Engineer: The target is the Acb2/Tad1 hairpin domain-containing protein from Weiservirinae.

Target sequence: MSYATEESATEIANRFTFHPANTVARQNAHEGVRTACRELARYFDEHLPPGRHKALALTSLEEAMHWANAAIACQDGNPVQPQPTEEQLQRPLRPGQPITLAEIQARARQRRAEKGEQQG

Starting minibinder sequence: SPIEAQNARYRRIAAELRRMRASVRDNFDWVINDLPDSSGEDKAEVRFAKGPVSAIYEAGARIVESAIQ

Computed backbone of the complex, before any changes:
Amino acid sequence: MSYATEESATEIANRFTFHPANTVARQNAHEGVRTACRELARYFDEHLPPGRHKALALTSLEEAMHWANAAIACQDGNPVQPQPTEEQLQRPLRPGQPITLAEIQARARQRRAEKGEQQG
Amino acid sequence: SPIEAQNARYRRIAAELRRMRASVRDNFDWVINDLPDSSGEDKAEVRFAKGPVSAIYEAGARIVESAIQ
Repeated sequence: MSYATEESATEIANRFTFHPANTVARQNAHEGVRTACRELARYFDEHLPPGRHKALALTSLEEAMHWANAAIACQDGNPVQPQPTEEQLQRPLRPGQPITLAEIQARARQRRAEKGEQQG
Repeated sequence: SPIEAQNARYRRIAAELRRMRASVRDNFDWVINDLPDSSGEDKAEVRFAKGPVSAIYEAGARIVESAIQ
């Protein structure tokens, strides 16, 4: 006697199957979280006086990084079909290049400056 | 007093961290909106990271606030 159904078996397979597109996005999100945490740790190091509160703040920040990474791992973002479409396979990719927080901030600053100059 | 001065520093830092969170979220939106539609996978990668990355700055603000006496 099995309690599994066709629907539950499909859900288990989906939840415990490698999702290449989601995996790349998750890897880049994990890298972004690590980068933000490292920058914030440096900020705490520069602006908090030495002592127990600074040490606790850094430990708590590591815990926050852990929870953010767990949320990334459990997040089902936009549902992505298991098979990429032919269009997706032909689009340019940036394999192996994570999108860092510093890169996002630099690109946004540059683009705002470019649009301001174009309007001038 | 030293305690009041330290509390003021913590409040200033927490406020700055929330301003940084807002700036980070705006930067994500700028990049997402400025990427071409043909870069749909790039947009999705940036969008996927926006929530978790910006949440770090709110967490940082709350961490500093918890030290206020």

Analyst: Every structure and binding outcome discussed here is computed, not measured.

Engineer: Is the R9V+F48Y variant predicted to bind less well than the starting design?

Analyst: Yes, less well. Binder R9, in helix 1, only grazes target H47 and P49, while F48, in helix 2, packs against target A25, R26, A29 and Q75. The variant has no reliable pose, and neither edit can be blamed alone. The start remains the current lead.

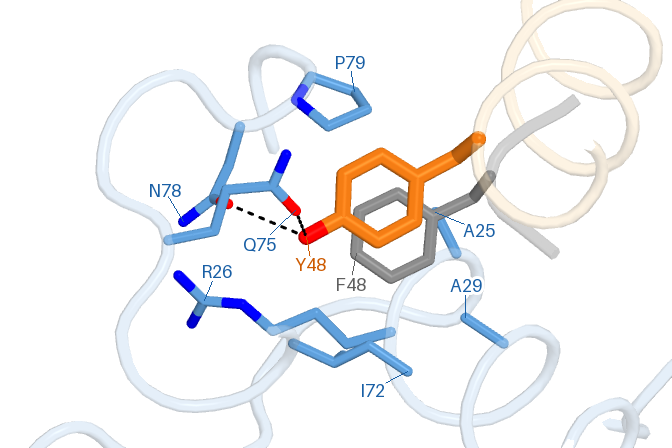
F48Y near target A25, R26, A29 and Q75, with the old side chain gray, the new one orange and target residues blue. The close-ups each come from a single predicted structure, whose polar contacts are dashed; the discussion ignores those that don't recur across predictions.

Engineer: Label A49E as a gain, a loss or neutral for binding.

Analyst: A predicted loss. Binder A49, in helix 2, rests against target A29, and with glutamate no convincing complex forms. This spot probably lacks room for a long, charged side chain.

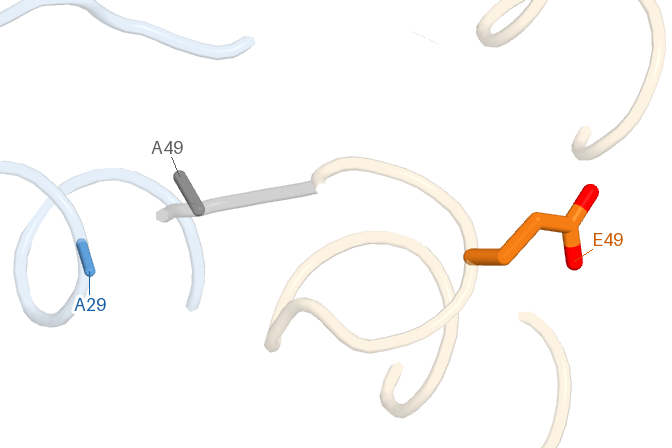
A49E beside target A29, with the variant laid onto the earlier pose.

Engineer: For V64S, which way does binding move, if at all?

Analyst: Downward, in the prediction. Binder V64, late in helix 2, contacts target F44, and serine leaves the placement uncertain. A small polar group is likely a poor partner for that aromatic ring.

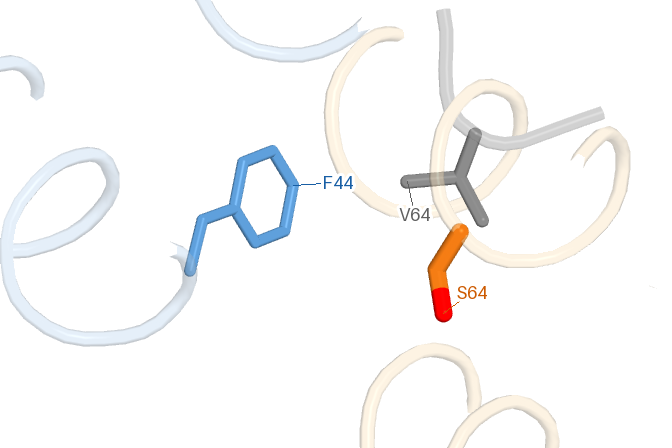
V64S beside target F44.

Engineer: In your view, is I13A+Y57L a gain or a loss?

Analyst: A loss, as modelled. Binder I13, in helix 1, meets target H47, and Y57, in helix 2, meets target A36 and L101. No dependable pose remains. Both edits shrink a packing side chain, but their effects cannot be separated.

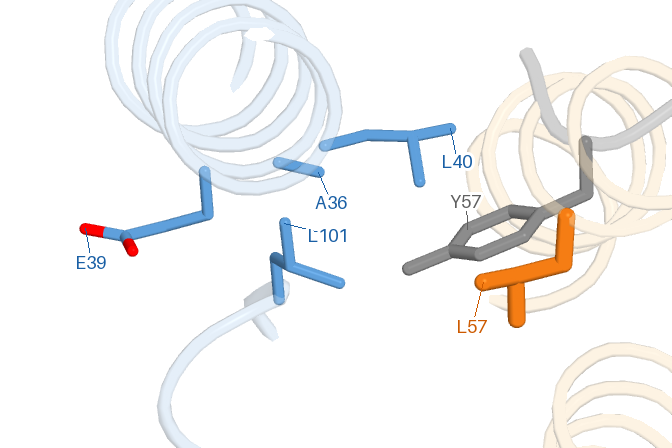
Y57L among target A36, E39, L40 and L101.

Engineer: Does D42G bind less well than the current lead?

Analyst: Yes, it is predicted to. Binder D42, in helix 2, forms a salt bridge with target R94, and the variant cannot be placed confidently. Glycine removes the charge and may also loosen the helix.

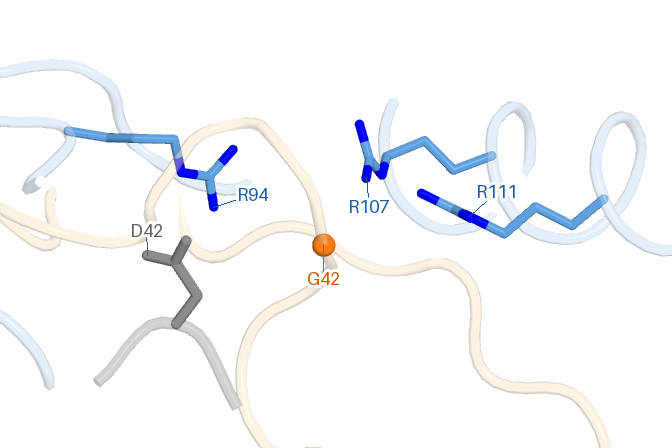
D42G laid onto the earlier pose, with target R94, R107 and R111.

Engineer: How would you label F28Y: gain, loss or neutral?

Analyst: A large predicted gain, making it the current lead. Binder F28, in helix 1, touches target I104, whereas tyrosine reaches both L101 and I104. Elsewhere, binder I13 picks up target Y43, binder E45 adds target V24 and a backbone hydrogen bond to N28, and binder V46 leaves target I99. The slightly longer aromatic side chain may seat the whole binder better.

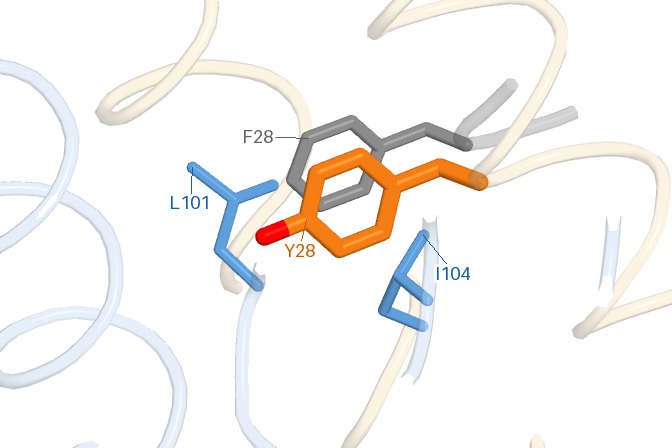
F28Y beside target L101 and I104.

Engineer: With Y28 carried forward, what direction does binding take with D42L?

Analyst: Sharply downward, by prediction. Binder D42 now only brushes target G96, yet leucine leaves no trustworthy pose. So faint a contact does not explain the loss.

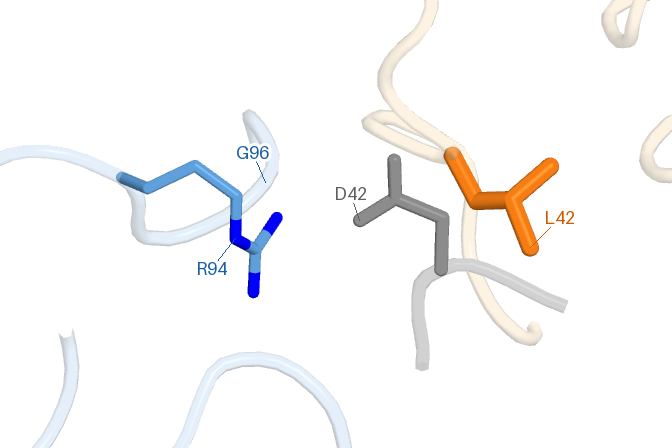
D42L laid onto the earlier pose, near target R94 and G96.

Engineer: Would you call L17I a gain or a loss?

Analyst: A computed loss. Binder L17, in helix 1, sits against target L40, Y43 and F44, and isoleucine gives up F44. The pose shifts: binder I56 gains target A64, but binder N27, Y28 and W30 lose their respective contacts with target R112, L101 and A108. Branching nearer the backbone may alter how this helix settles.

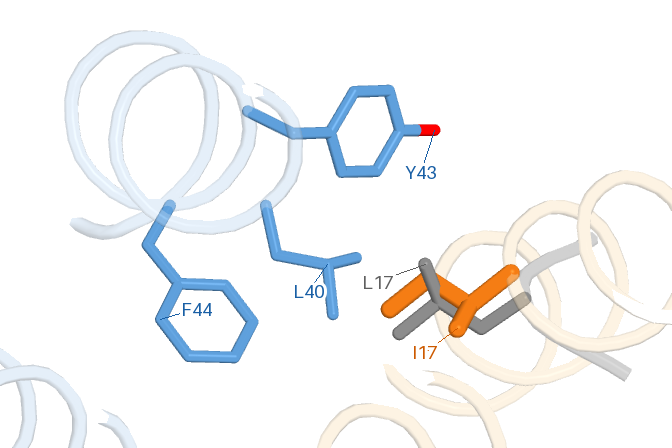
L17I with target L40, Y43 and F44, the old binder laid onto the new pose.

Engineer: Does A67K bind less well than the current lead?

Analyst: Yes, far less well in the model. Both residues, near the end of binder helix 2, touch target H53, and binder E45 even adds target A21. The contacts don't account for the drop, though a positive charge may be unwelcome beside the histidine.

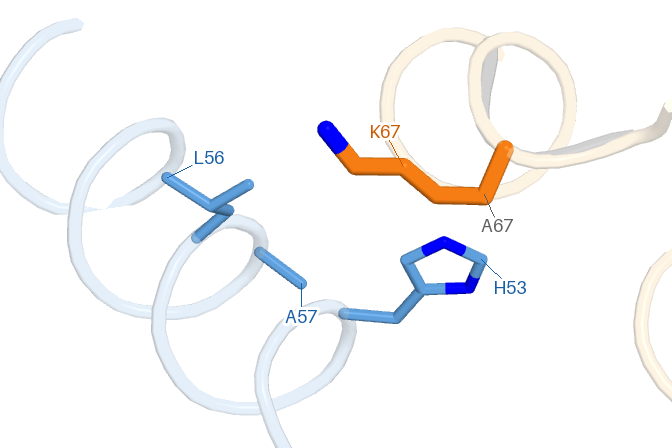
A67K near target H53, L56 and A57.

Engineer: Classify Y57G as gain, loss or neutral.

Analyst: A large predicted loss. Binder Y57 covers target A36 and L40 in the current lead, and glycine yields no settled pose. It presumably both uncovers that nonpolar patch and weakens helix 2.

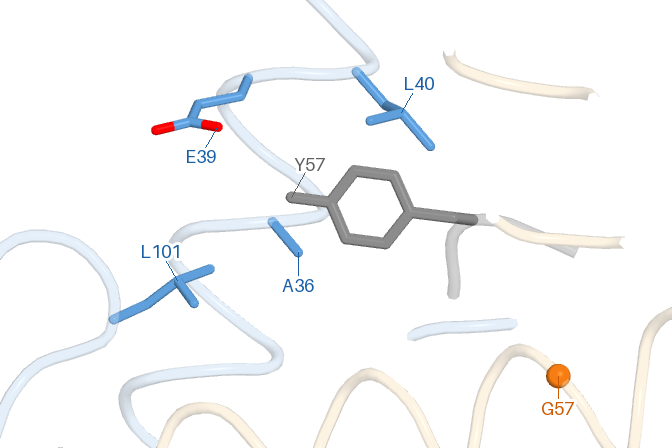
Y57G laid onto the earlier pose, with target A36, E39, L40 and L101.

Engineer: For W30I+E45N, indicate the direction of any change.

Analyst: Predicted binding falls steeply. Binder W30, in helix 1, spans target A108, R111, R112 and K115, and isoleucine misses K115. In helix 2, binder N45 keeps glutamate's packing against target V24 and A25 but lacks the backbone hydrogen bond to N28. Either edit could be responsible.

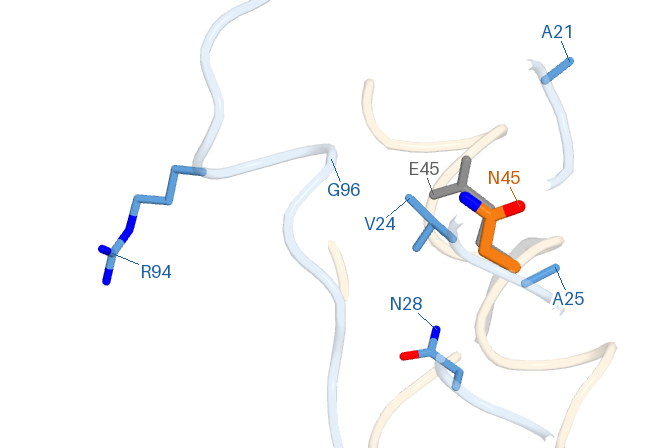
E45N near target V24, A25 and N28.

Engineer: Is G60K a gain or a loss, as you read it?

Analyst: A heavy loss, as computed. Binder G60, in helix 2, lightly touches target L40 and F44, and lysine gives no credible complex. A long, charged chain probably cannot fit against that hydrophobic surface.

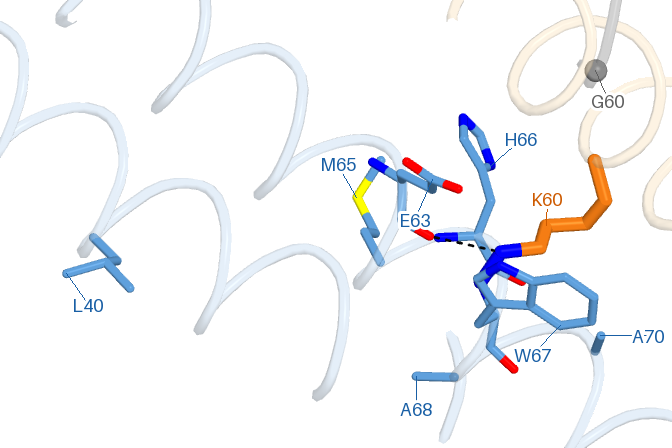
G60K with target residues including L40, E63, M65 and W67.

Engineer: Does D42W bind less well than the current lead?

Analyst: Yes, predicted binding is far weaker. Binder D42 just skims target G96, and tryptophan leaves the pose unresolved. A bulky ring may suit this target loop poorly, though the contacts say little.

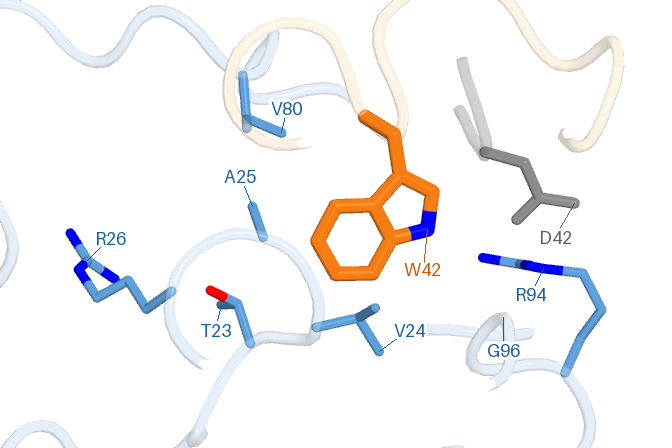
D42W laid onto the earlier pose, with target V24, A25, R94 and G96.

Engineer: Label E45N+A67L as gain, loss or neutral.

Analyst: A predicted gain, and both edits join the current lead. Binder N45 retains target V24 and A25 and, this time, the backbone hydrogen bond to N28. Binder L67, like alanine, contacts target H53. Binder Y10 gains packing against H53, and binder D42 hydrogen-bonds to the target's G96 backbone, while binder W30 loses target A108 and K115, and binder V53 loses target V33. Leucine may offer the histidine a broader nonpolar surface, but neither edit is tested alone.

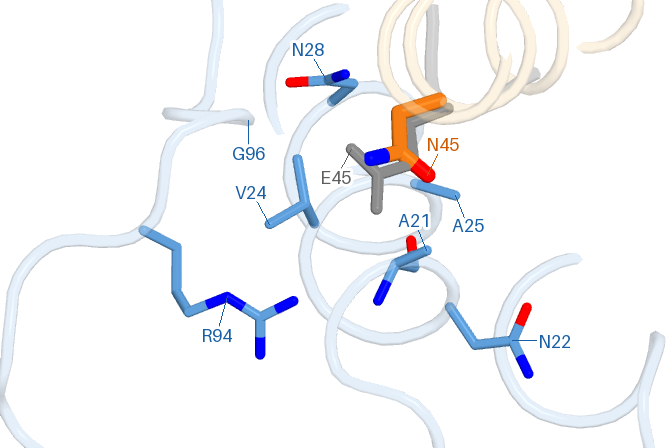
E45N with target V24, A25, N28 and G96.

Engineer: Which way, if any, does F48E+V53T move binding?

Analyst: Far downward, in the prediction. Binder F48 lies across target A25, R26, A29 and Q75, while glutamate keeps only A25. Threonine preserves binder V53's contacts from helix 2 to target G32 and L101, and binder E16 gains target Y43. Losing the ring is a plausible cause, but threonine's polarity could also matter.

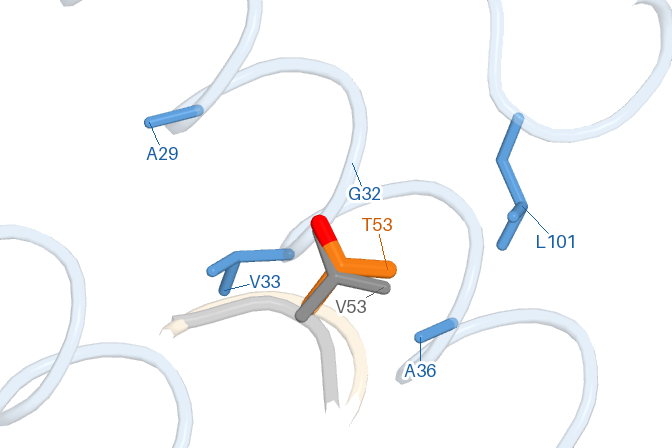
V53T among target A29, G32, V33, A36 and L101.

Engineer: Do you see A49L as a gain or a loss?

Analyst: A large modelled loss. Binder A49 nestles against target N28 and A29, and leucine has no reliable placement. With glutamate also losing, size looks like the shared problem.

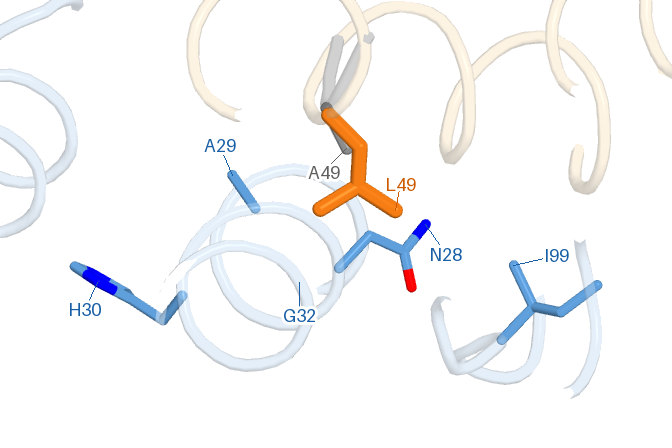
A49L laid onto the earlier pose, near target N28, A29 and G32.

Engineer: Does A49V bind less well than the current lead?

Analyst: Yes, far less well, as predicted. Valine still touches target N28 and A29, but the binder moves. Its F48 and I63 gain target I72 and F44 respectively, while its L17, N27 and Y28 lose target F44, R112 and L101. Even modest extra bulk seems to push the binder out of position.

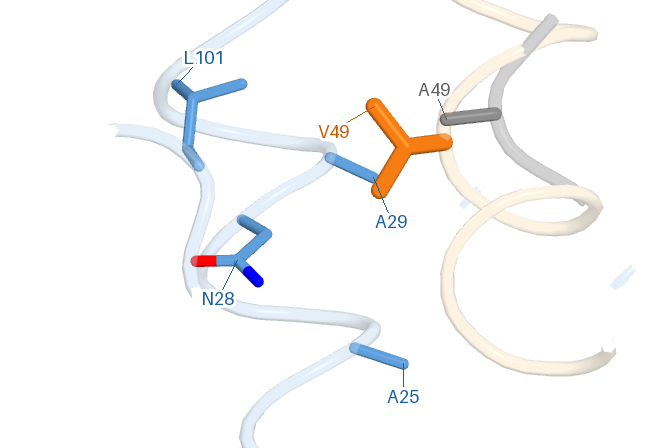
A49V with target A25, N28, A29 and L101.

Engineer: On the current lead, is L17I a gain, a loss or neutral?

Analyst: A predicted gain, and it is kept. Isoleucine again holds target L40 and Y43 and releases F44. Now, however, binder I63 picks up F44 and binder M20 reaches Y43, although binder V53 loses target L101. The same edit lost before E45N+A67L, so its value apparently depends on how the surrounding interface adjusts.

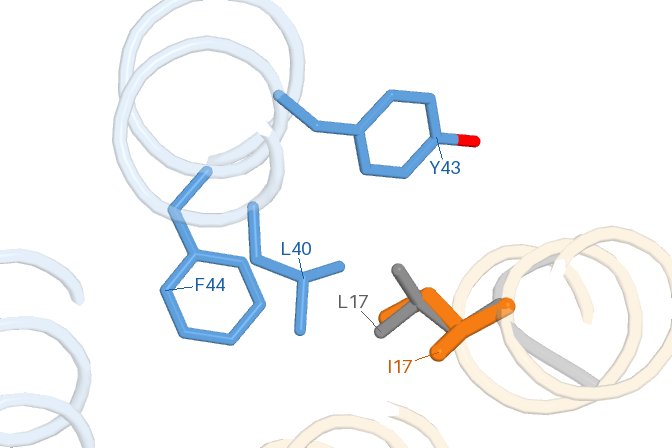
L17I beside target L40, Y43 and F44.

Engineer: For D42P, what is the direction of any change?

Analyst: Steeply downward, as modelled. Binder D42 has only glancing contact with target P95 and G96, and proline gives no dependable pose. It may distort the backbone, but every replacement tried here loses, suggesting that aspartate itself matters.

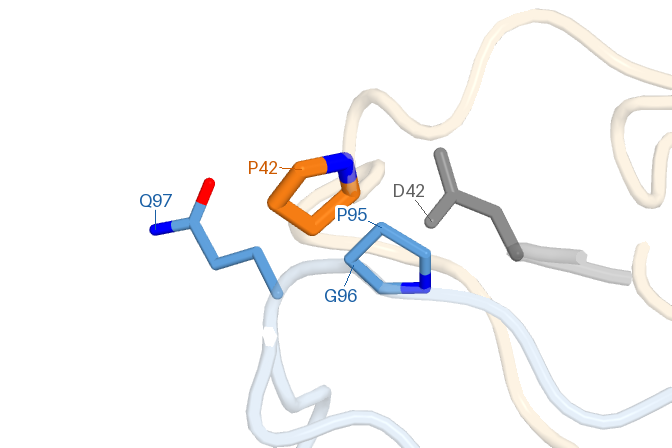
D42P laid onto the earlier pose, near target P95, G96 and Q97.

Engineer: Which design is best overall?

Analyst: The one carrying L17I+F28Y+E45N+A67L. It has a confidently modelled interface and is predicted to bind far better than the start.

Its sequence: SPIEAQNARYRRIAAEIRRMRASVRDNYDWVINDLPDSSGEDKANVRFAKGPVSAIYEAGARIVESLIQ

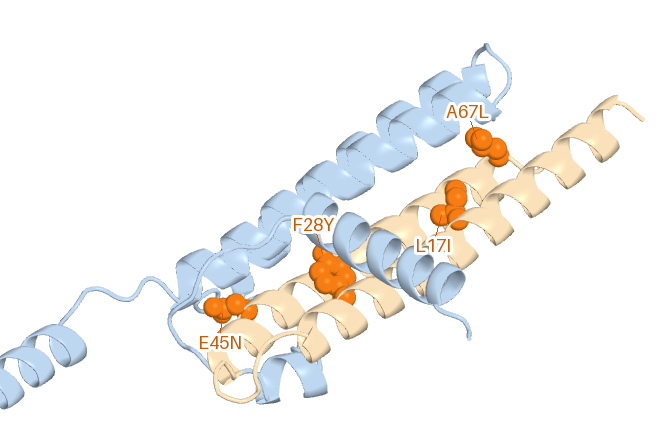
The final complex, with the target pale blue, the binder pale orange and side chains that differ from the start as orange spheres.

Engineer: What does this target want from a binder?

Analyst: The predictions favor two helices presenting a mostly nonpolar face. On binder helix 1, they favor tyrosine at 28 against target L101 and I104, and an aliphatic residue at 17 against target L40 and Y43, with leucine or isoleucine preferred according to context. Binder N27 and W30 meet target R112, and binder D34 forms a salt bridge with target R111.

On binder helix 2, they favor aspartate at 42, aromatic rings at 48 and 57, and very small residues at 49 and 60. Binder I56, I63 and V64 supply hydrophobic packing, the latter two against target F44, while binder N45 and L67 are supported only as a pair. The predictions argue against replacing D42, enlarging A49, stripping the side chain from 57, or placing serine at 64 or lysine at 60 or 67.